# Fitting a minibinder to a PaaI family thioesterase

The surface covered by the binder is a patch of β-strands and adjoining loops on a PaaI family thioesterase from Actinomadura. It combines hydrophobic side chains with polar and charged ones. The binder is a helical miniprotein of 69 residues.

Target sequence: MTVKPEEILRDDFAPWVLELGLVVEEVAEDGTVVLRLPWSDRLAREGGALSGQALMAAADTAVVIAVSVAKGGFVPMTTVQLSTSFQRPVMGRDVLVGVHLSKLGRTLAFAEIDMTVGGTTVAHASAVYAILE

Starting binder: SKEEEQFMKRVLRALLDGVIDGEINFEEYIALVKGIPNPFAPALGIEVADNHPDASPDLKARVREGLSQ

Every structure and outcome here is a computational prediction, with no laboratory measurement behind it. Each candidate makes substitutions in the parent, the best binder so far, and replaces it only by ranking higher.

## 1. R10→F

Binder R10, in helix 1, lies against target L132. How does an aromatic ring fare in its place?

Result: The candidate ranks far lower, and the starting design remains the parent. No reliable bound arrangement emerges. Phenylalanine might seem a natural partner for leucine, but a rigid ring may be unable to follow the path of arginine's flexible chain.

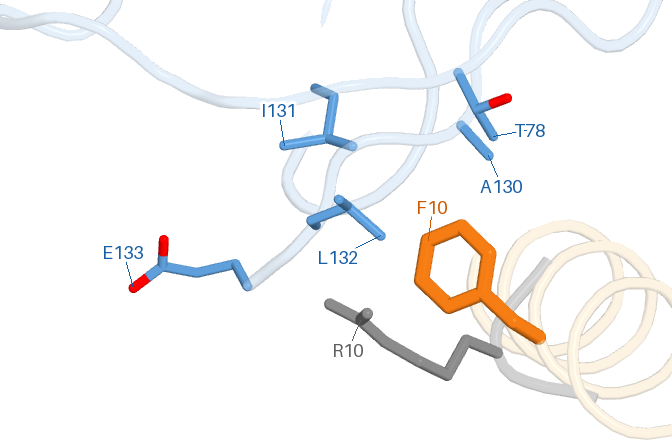
R10→F near target T78, A130 and L132, with the old side chain gray, the new one orange and target residues blue. Dashes in these pictures mark polar contacts in a single prediction; some don't hold up in repeat predictions, and the text doesn't count them.

## 2. D17→N

Binder D17, further along helix 1, forms a salt bridge with target R106 and touches T107. What follows from removing its charge while keeping its size?

Result: This is a predicted gain, and N17 is carried forward. The salt bridge goes, but asparagine rests against both loop residues, and binder A14 gains contact with target A130. The helix may sit slightly differently, and the ion pair appears dispensable.

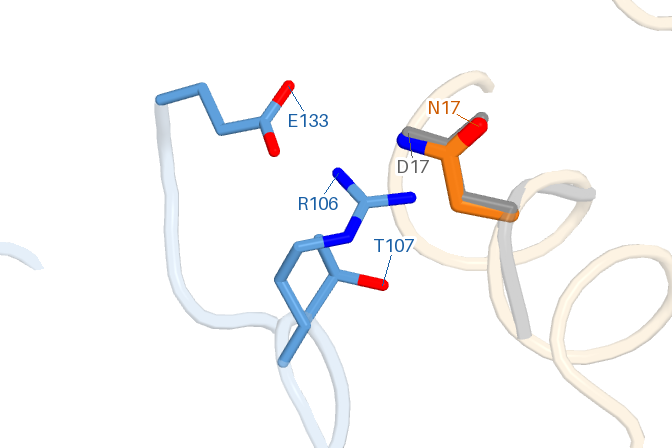
D17→N beside target R106 and T107.

## 3. L32→Q

Binder L32, in helix 2, meets the strand residue V128 of the target. What does a polar amide do here?

Result: It scores below the parent. Q32 hydrogen-bonds to target Q81 instead of covering V128, and binder L15 loses contact with target V80. The new bond probably cannot repay the lost hydrophobic packing.

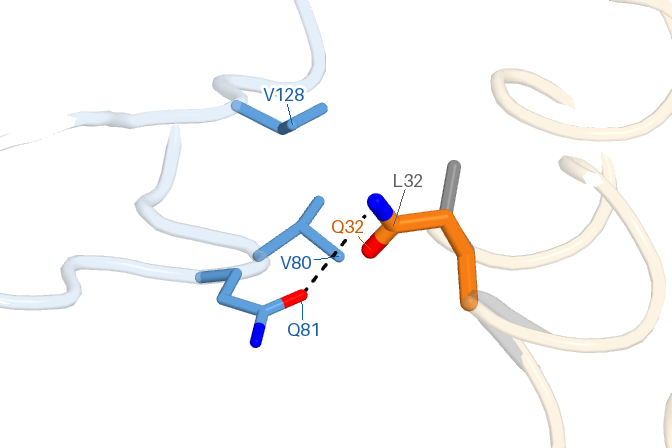
L32→Q among target V80, Q81 and V128.

## 4. R10→A

Binder R10 still runs alongside target L132. What happens when it is trimmed to a methyl group?

Result: The candidate ranks lower. A10 only grazes L132, which suggests that arginine's long aliphatic stem supplies useful contact. Alanine favors helices, but it lacks that reach.

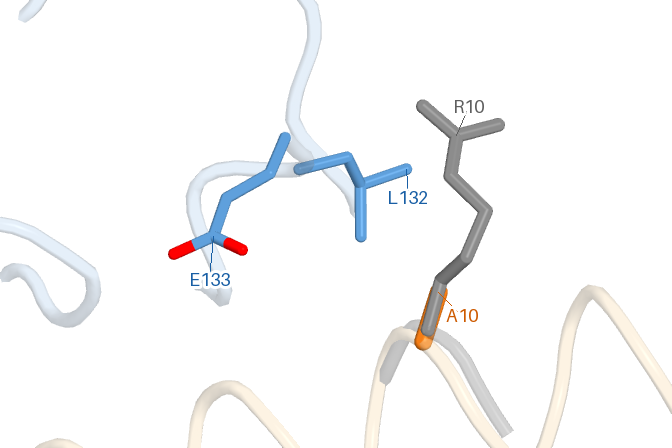
R10→A near target L132 and E133.

## 5. N17→E/K60→R

Binder N17 touches target R106 and T107, while K60, in helix 4, has no lasting target contact. How does the parent compare with this pair of substitutions?

Result: The two rank about level, so the parent stays. E17 forms a salt bridge with R106 and keeps the T107 contact, and R60 remains off the interface. Restoring the ion pair brings no evident advantage in this combination.

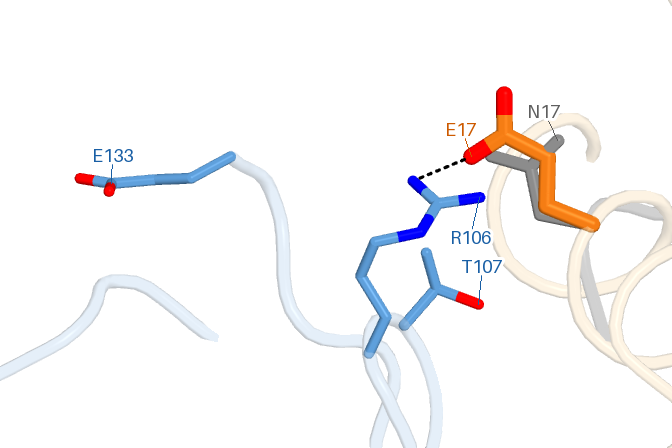
N17→E beside target R106 and T107.

## 6. N17→E/I24→F

Binder N17 adjoins target R106 and T107, and the binder's loop residue I24 nestles against target L108 and F110. What comes of pairing glutamate at 17 with a larger hydrophobe at 24?

Result: The predicted loss is large. E17 again pairs with R106, F24 still meets L108 and F110, and binder L32 adds a contact with target V80, so the contacts alone do not explain it. Since E17 was tolerated in candidate 5, suspicion falls on the ring, which may fit poorly in a space suited to isoleucine.

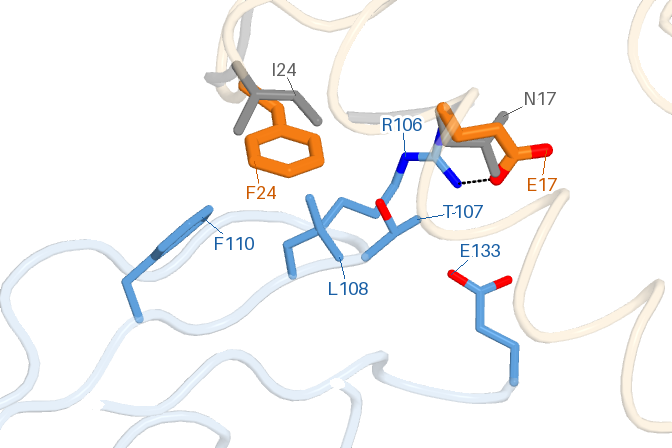
N17→E/I24→F with target R106, T107, L108 and F110.

## 7. R10→H

Histidine offers a compact, polar ring. How does it serve where binder R10 contacts target L132?

Result: It scores far below the parent. H10 does reach L132, but binder L32 loses its contact with target V128. Both rings tried here fare worse than alanine, hinting that an awkward shape disturbs the wider interface more than a missing side chain does.

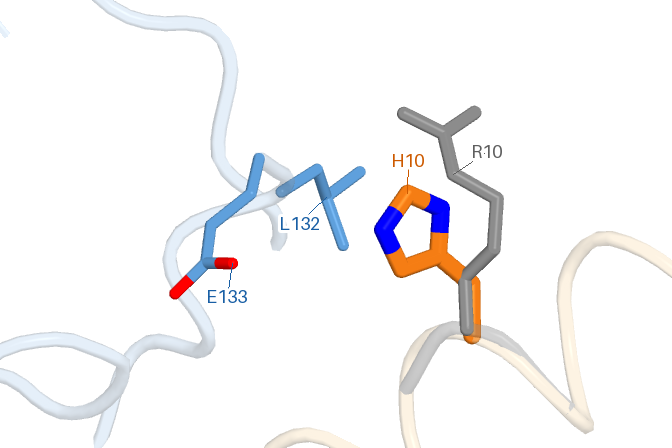
R10→H near target L132 and E133.

## 8. V11→N/I24→V

Binder V11, in helix 1, lightly brushes target T78, V80, A130 and L132, while I24 sits against target L108 and F110. What if the first becomes polar and the second loses a carbon?

Result: This candidate ranks far lower, with no dependable placement on the target. Asparagine may be costly to bury over a largely nonpolar patch, and valine may leave a gap. Their separate effects are unknown.

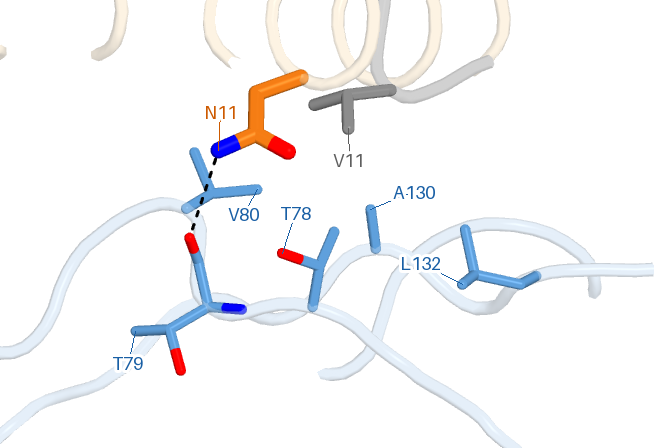
V11→N facing target T78, V80, A130 and L132.

## 9. F7→E/D21→N

In helix 1, binder F7 covers target T78 and L132, and D21 forms a salt bridge with target R106. What is the effect of adding a charge at 7 and removing one at 21?

Result: The pair brings a predicted loss. E7 keeps only faint contact with T78 and L132, and N21 gives up the bridge and just skims target T107. Binder E23 gains hydrogen bonds to the target's R106 backbone and to T107, but binder A14 loses its backbone bond to T107. The loop contacts seem to rearrange unprofitably, and either substitution could be responsible.

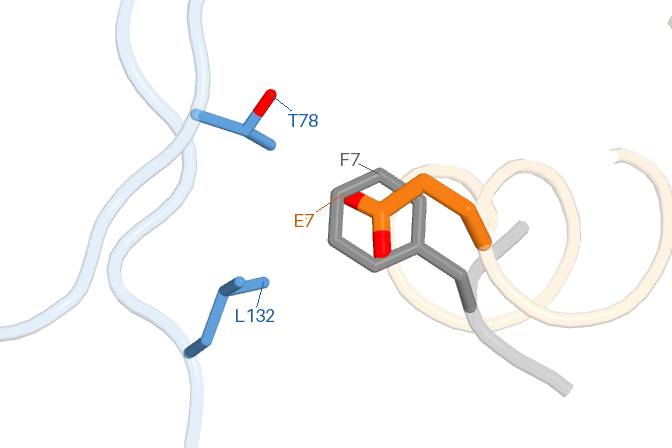
F7→E near target T78 and L132.

## 10. N17→D/E23→A

Binder N17 touches target R106 and T107. In the binder's loop, E23 makes a backbone hydrogen bond to target K103 and leans on G105. How do aspartate at 17 and alanine at 23 compare?

Result: They score below the parent. D17 recovers its salt bridge with R106, while A23 keeps the backbone bond but loses G105. Undoing the gain of candidate 2 could account for the drop, so little can be concluded about alanine.

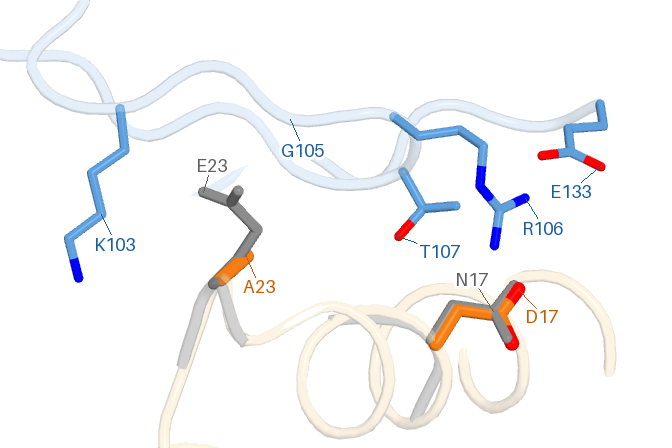
N17→D/E23→A along target K103, G105, R106 and T107.

## 11. E23→L

Apart from its backbone bond to target K103, binder E23 contacts only G105. What does a branched hydrocarbon make of this spot?

Result: The candidate ranks higher and becomes the parent, carrying N17 and L23. Leucine preserves the backbone bond and spreads across target K103, L104, G105 and L108. Binder E28 gains a salt bridge with K103, although L15 loses contact with target V80. Leucine probably covers nonpolar surface that glutamate left unused, and removing the nearby acid may free K103 to pair with E28.

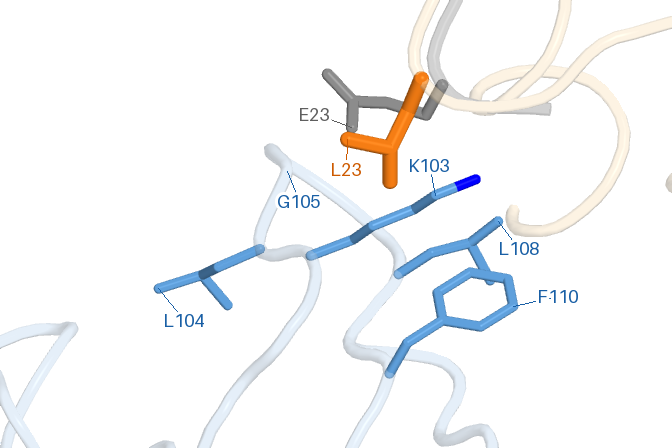
L23, introduced by E23→L, beside target K103, L104, G105 and L108.

## 12. L15→E/L23→E

Binder L15, in helix 1, touches target L108, and L23 spans target K103, L104, G105 and L108. How does the interface respond to two glutamates?

Result: A large loss is predicted. E15 makes only glancing contact with target V80 and L108, and E23 retreats to G105 and its backbone bond. The binder also loses E28's bridge to target K103 and L32's contact with target V128. Reversing the previous gain likely explains part of the drop, and a charge beside hydrophobic L108 may add to it.

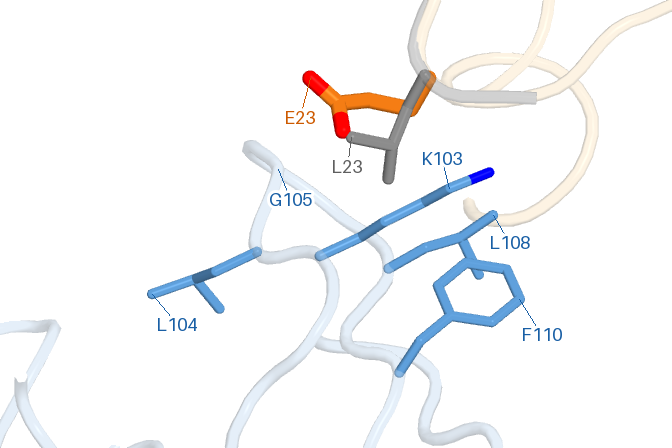
L23→E with target K103, L104, G105 and L108.

## 13. I24→K

Binder I24 rests on target L108 and F110. What happens with lysine, whose hydrocarbon stem ends in a positive charge?

Result: It ranks far below the parent, and the model finds no convincing way to dock it. Lysine would bring a charge to a hydrophobic patch near the target's own K103. All three candidates altering I24 fall steeply, suggesting a need for both nonpolar character and precise shape, though only this one changes it alone.

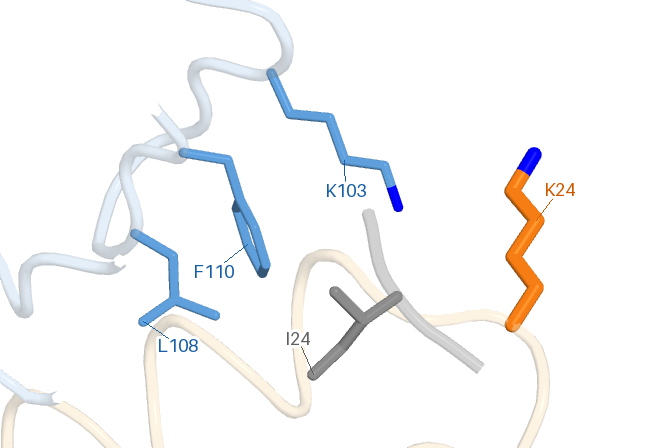
I24→K overlaid on the parent's pose, near target K103, L108 and F110.

## 14. N17→S

Binder N17 reaches both R106 and T107 in the target loop. What difference does a smaller polar side chain make?

Result: The ranking is essentially unchanged, and N17 stays. S17 touches T107 but no longer R106, so contact with that arginine appears optional at this position.

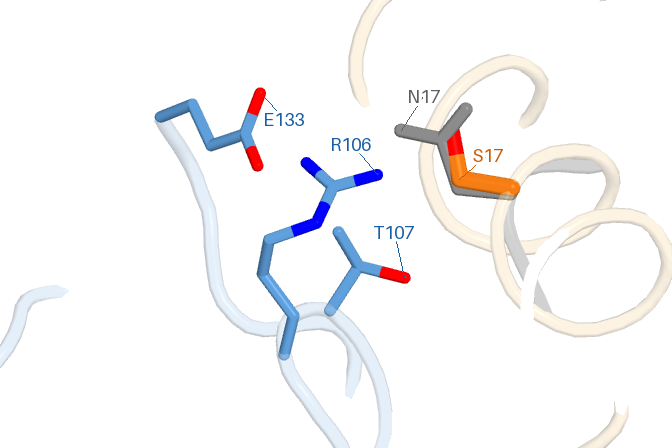
N17→S beside target R106 and T107.

## 15. F7→L/N17→E

Binder F7 lies over target T78 and L132, and N17 meets target R106 and T107. How does a smaller hydrophobe at 7 combine with glutamate at 17?

Result: The combination scores above the parent and takes its place, carrying L7, E17 and L23. L7 only brushes L132, E17 bridges to R106 while touching T107, and binder V11 now rests against target A130. Removing the ring may let helix 1 settle closer to the strands. Neither substitution is tested alone in this parent, so the gain belongs to the pair.

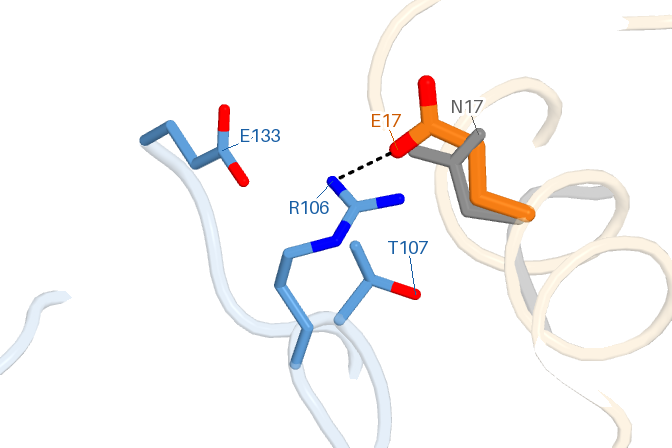
N17→E next to target R106 and T107.

## 16. E65→R

Binder E65, in helix 4, has no persistent contact with the target. Does reversing its charge matter?

Result: There is no clear predicted gain or loss, and the parent is kept. R65 also stays away from the target, which probably explains the indifference.

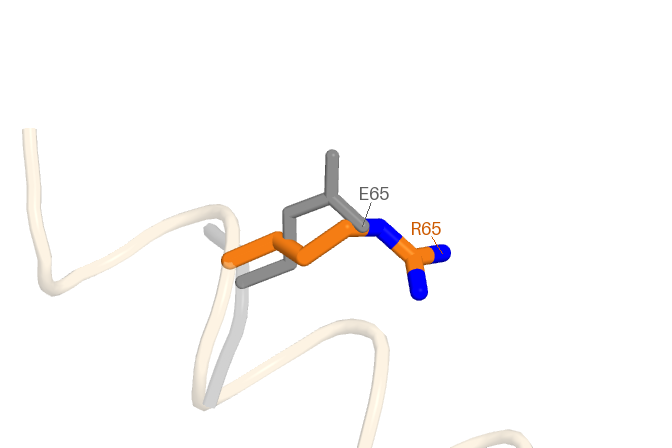
E65→R, with no target residue close enough to draw.

## 17. V63→I

Binder V63 is another helix 4 residue without a regular target partner. What does one extra carbon do?

Result: The candidate scores about the same and is not adopted. I63 makes no sustained target contact either, and the binder seems to accommodate this conservative change.

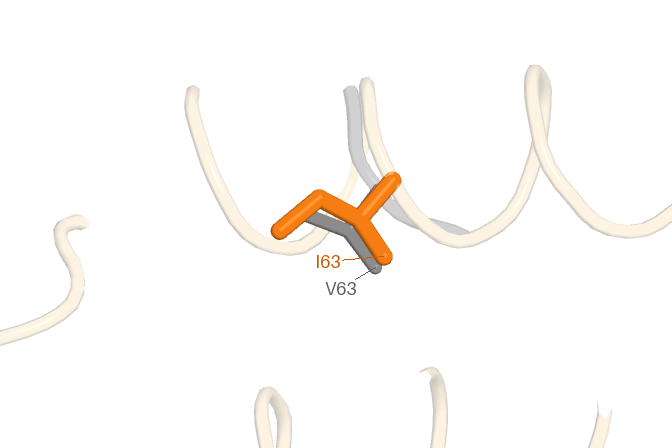
V63→I, with no target residue within drawing range.

## 18. R10→Q/E28→L

Binder R10 contacts target L132, and E28, in helix 2, forms a salt bridge with target K103. What follows when both become neutral?

Result: The candidate ranks lower. Q10 scarcely reaches L132. L28 trades the salt bridge for contact with target F110, and binder L23 loses its side-chain contact with K103. The decline fits the earlier losses at position 10, so the value of E28's bridge remains uncertain.

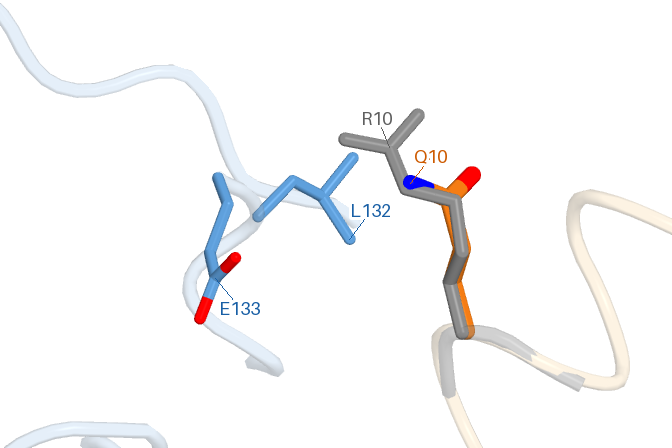
R10→Q near target L132 and E133.

## 19. L7→Q

Binder L7 makes only marginal contact with target L132. How does polar glutamine compare?

Result: It ranks roughly even with the parent, which keeps L7. Q7 has no consistent target contact, suggesting that hydrophobic packing from this position contributes little in this design.

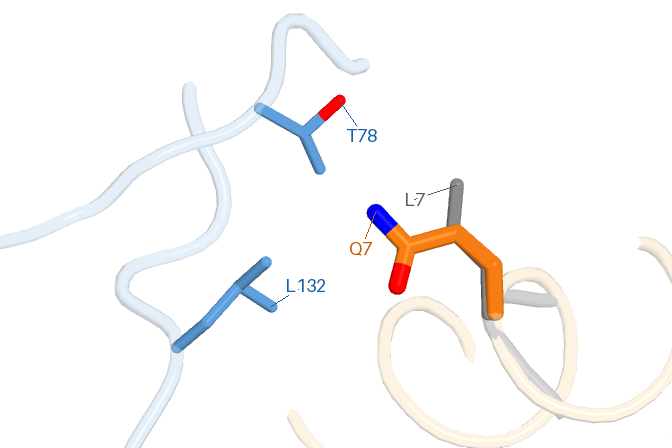
L7→Q near target T78 and L132.

## The final design

The best design is candidate 15, which differs from the start by F7→L/D17→E/E23→L. It ranks far higher than the starting binder, and its interface is predicted with confidence.

Final binder: SKEEEQLMKRVLRALLEGVIDGLINFEEYIALVKGIPNPFAPALGIEVADNHPDASPDLKARVREGLSQ

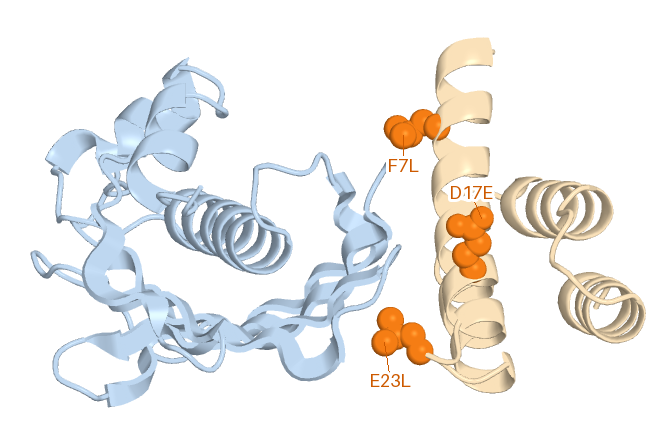
The final complex, with the target pale blue, the binder pale orange and the side chains that differ from the start as orange spheres.

## What this target wants from a binder

The predictions favor hydrophobic coverage of the target's strands. Binder I24 fits against target L108 and F110, L23 covers target K103 through G105 and L108, and L32 meets target V128. From helix 1, binder L15 adds contact with target L108, while V11 and A14 rest against target A130. These positions appear best served by aliphatic side chains of matching size. At binder position 10, arginine beside target L132 outranks every replacement tried, probably through its reach and flexibility.

Polar contacts border this patch: backbone hydrogen bonds from binder A14 to target T107 and binder L23 to target K103, and salt bridges from binder E17 and D21 to target R106 and binder E28 to target K103. A bridge is no guarantee of a predicted gain, since asparagine and serine also serve at 17, and asparagine outranks aspartate. Binder position 7 accepts leucine or glutamine, and the helix 4 changes make little difference.

The predictions argue against rings or a very short side chain at 10, a charge at 24, and trading L32's packing for a hydrogen bond. With less certainty, because they come from paired substitutions, they also discourage resizing I24 and placing polar or charged groups at 11 and 15.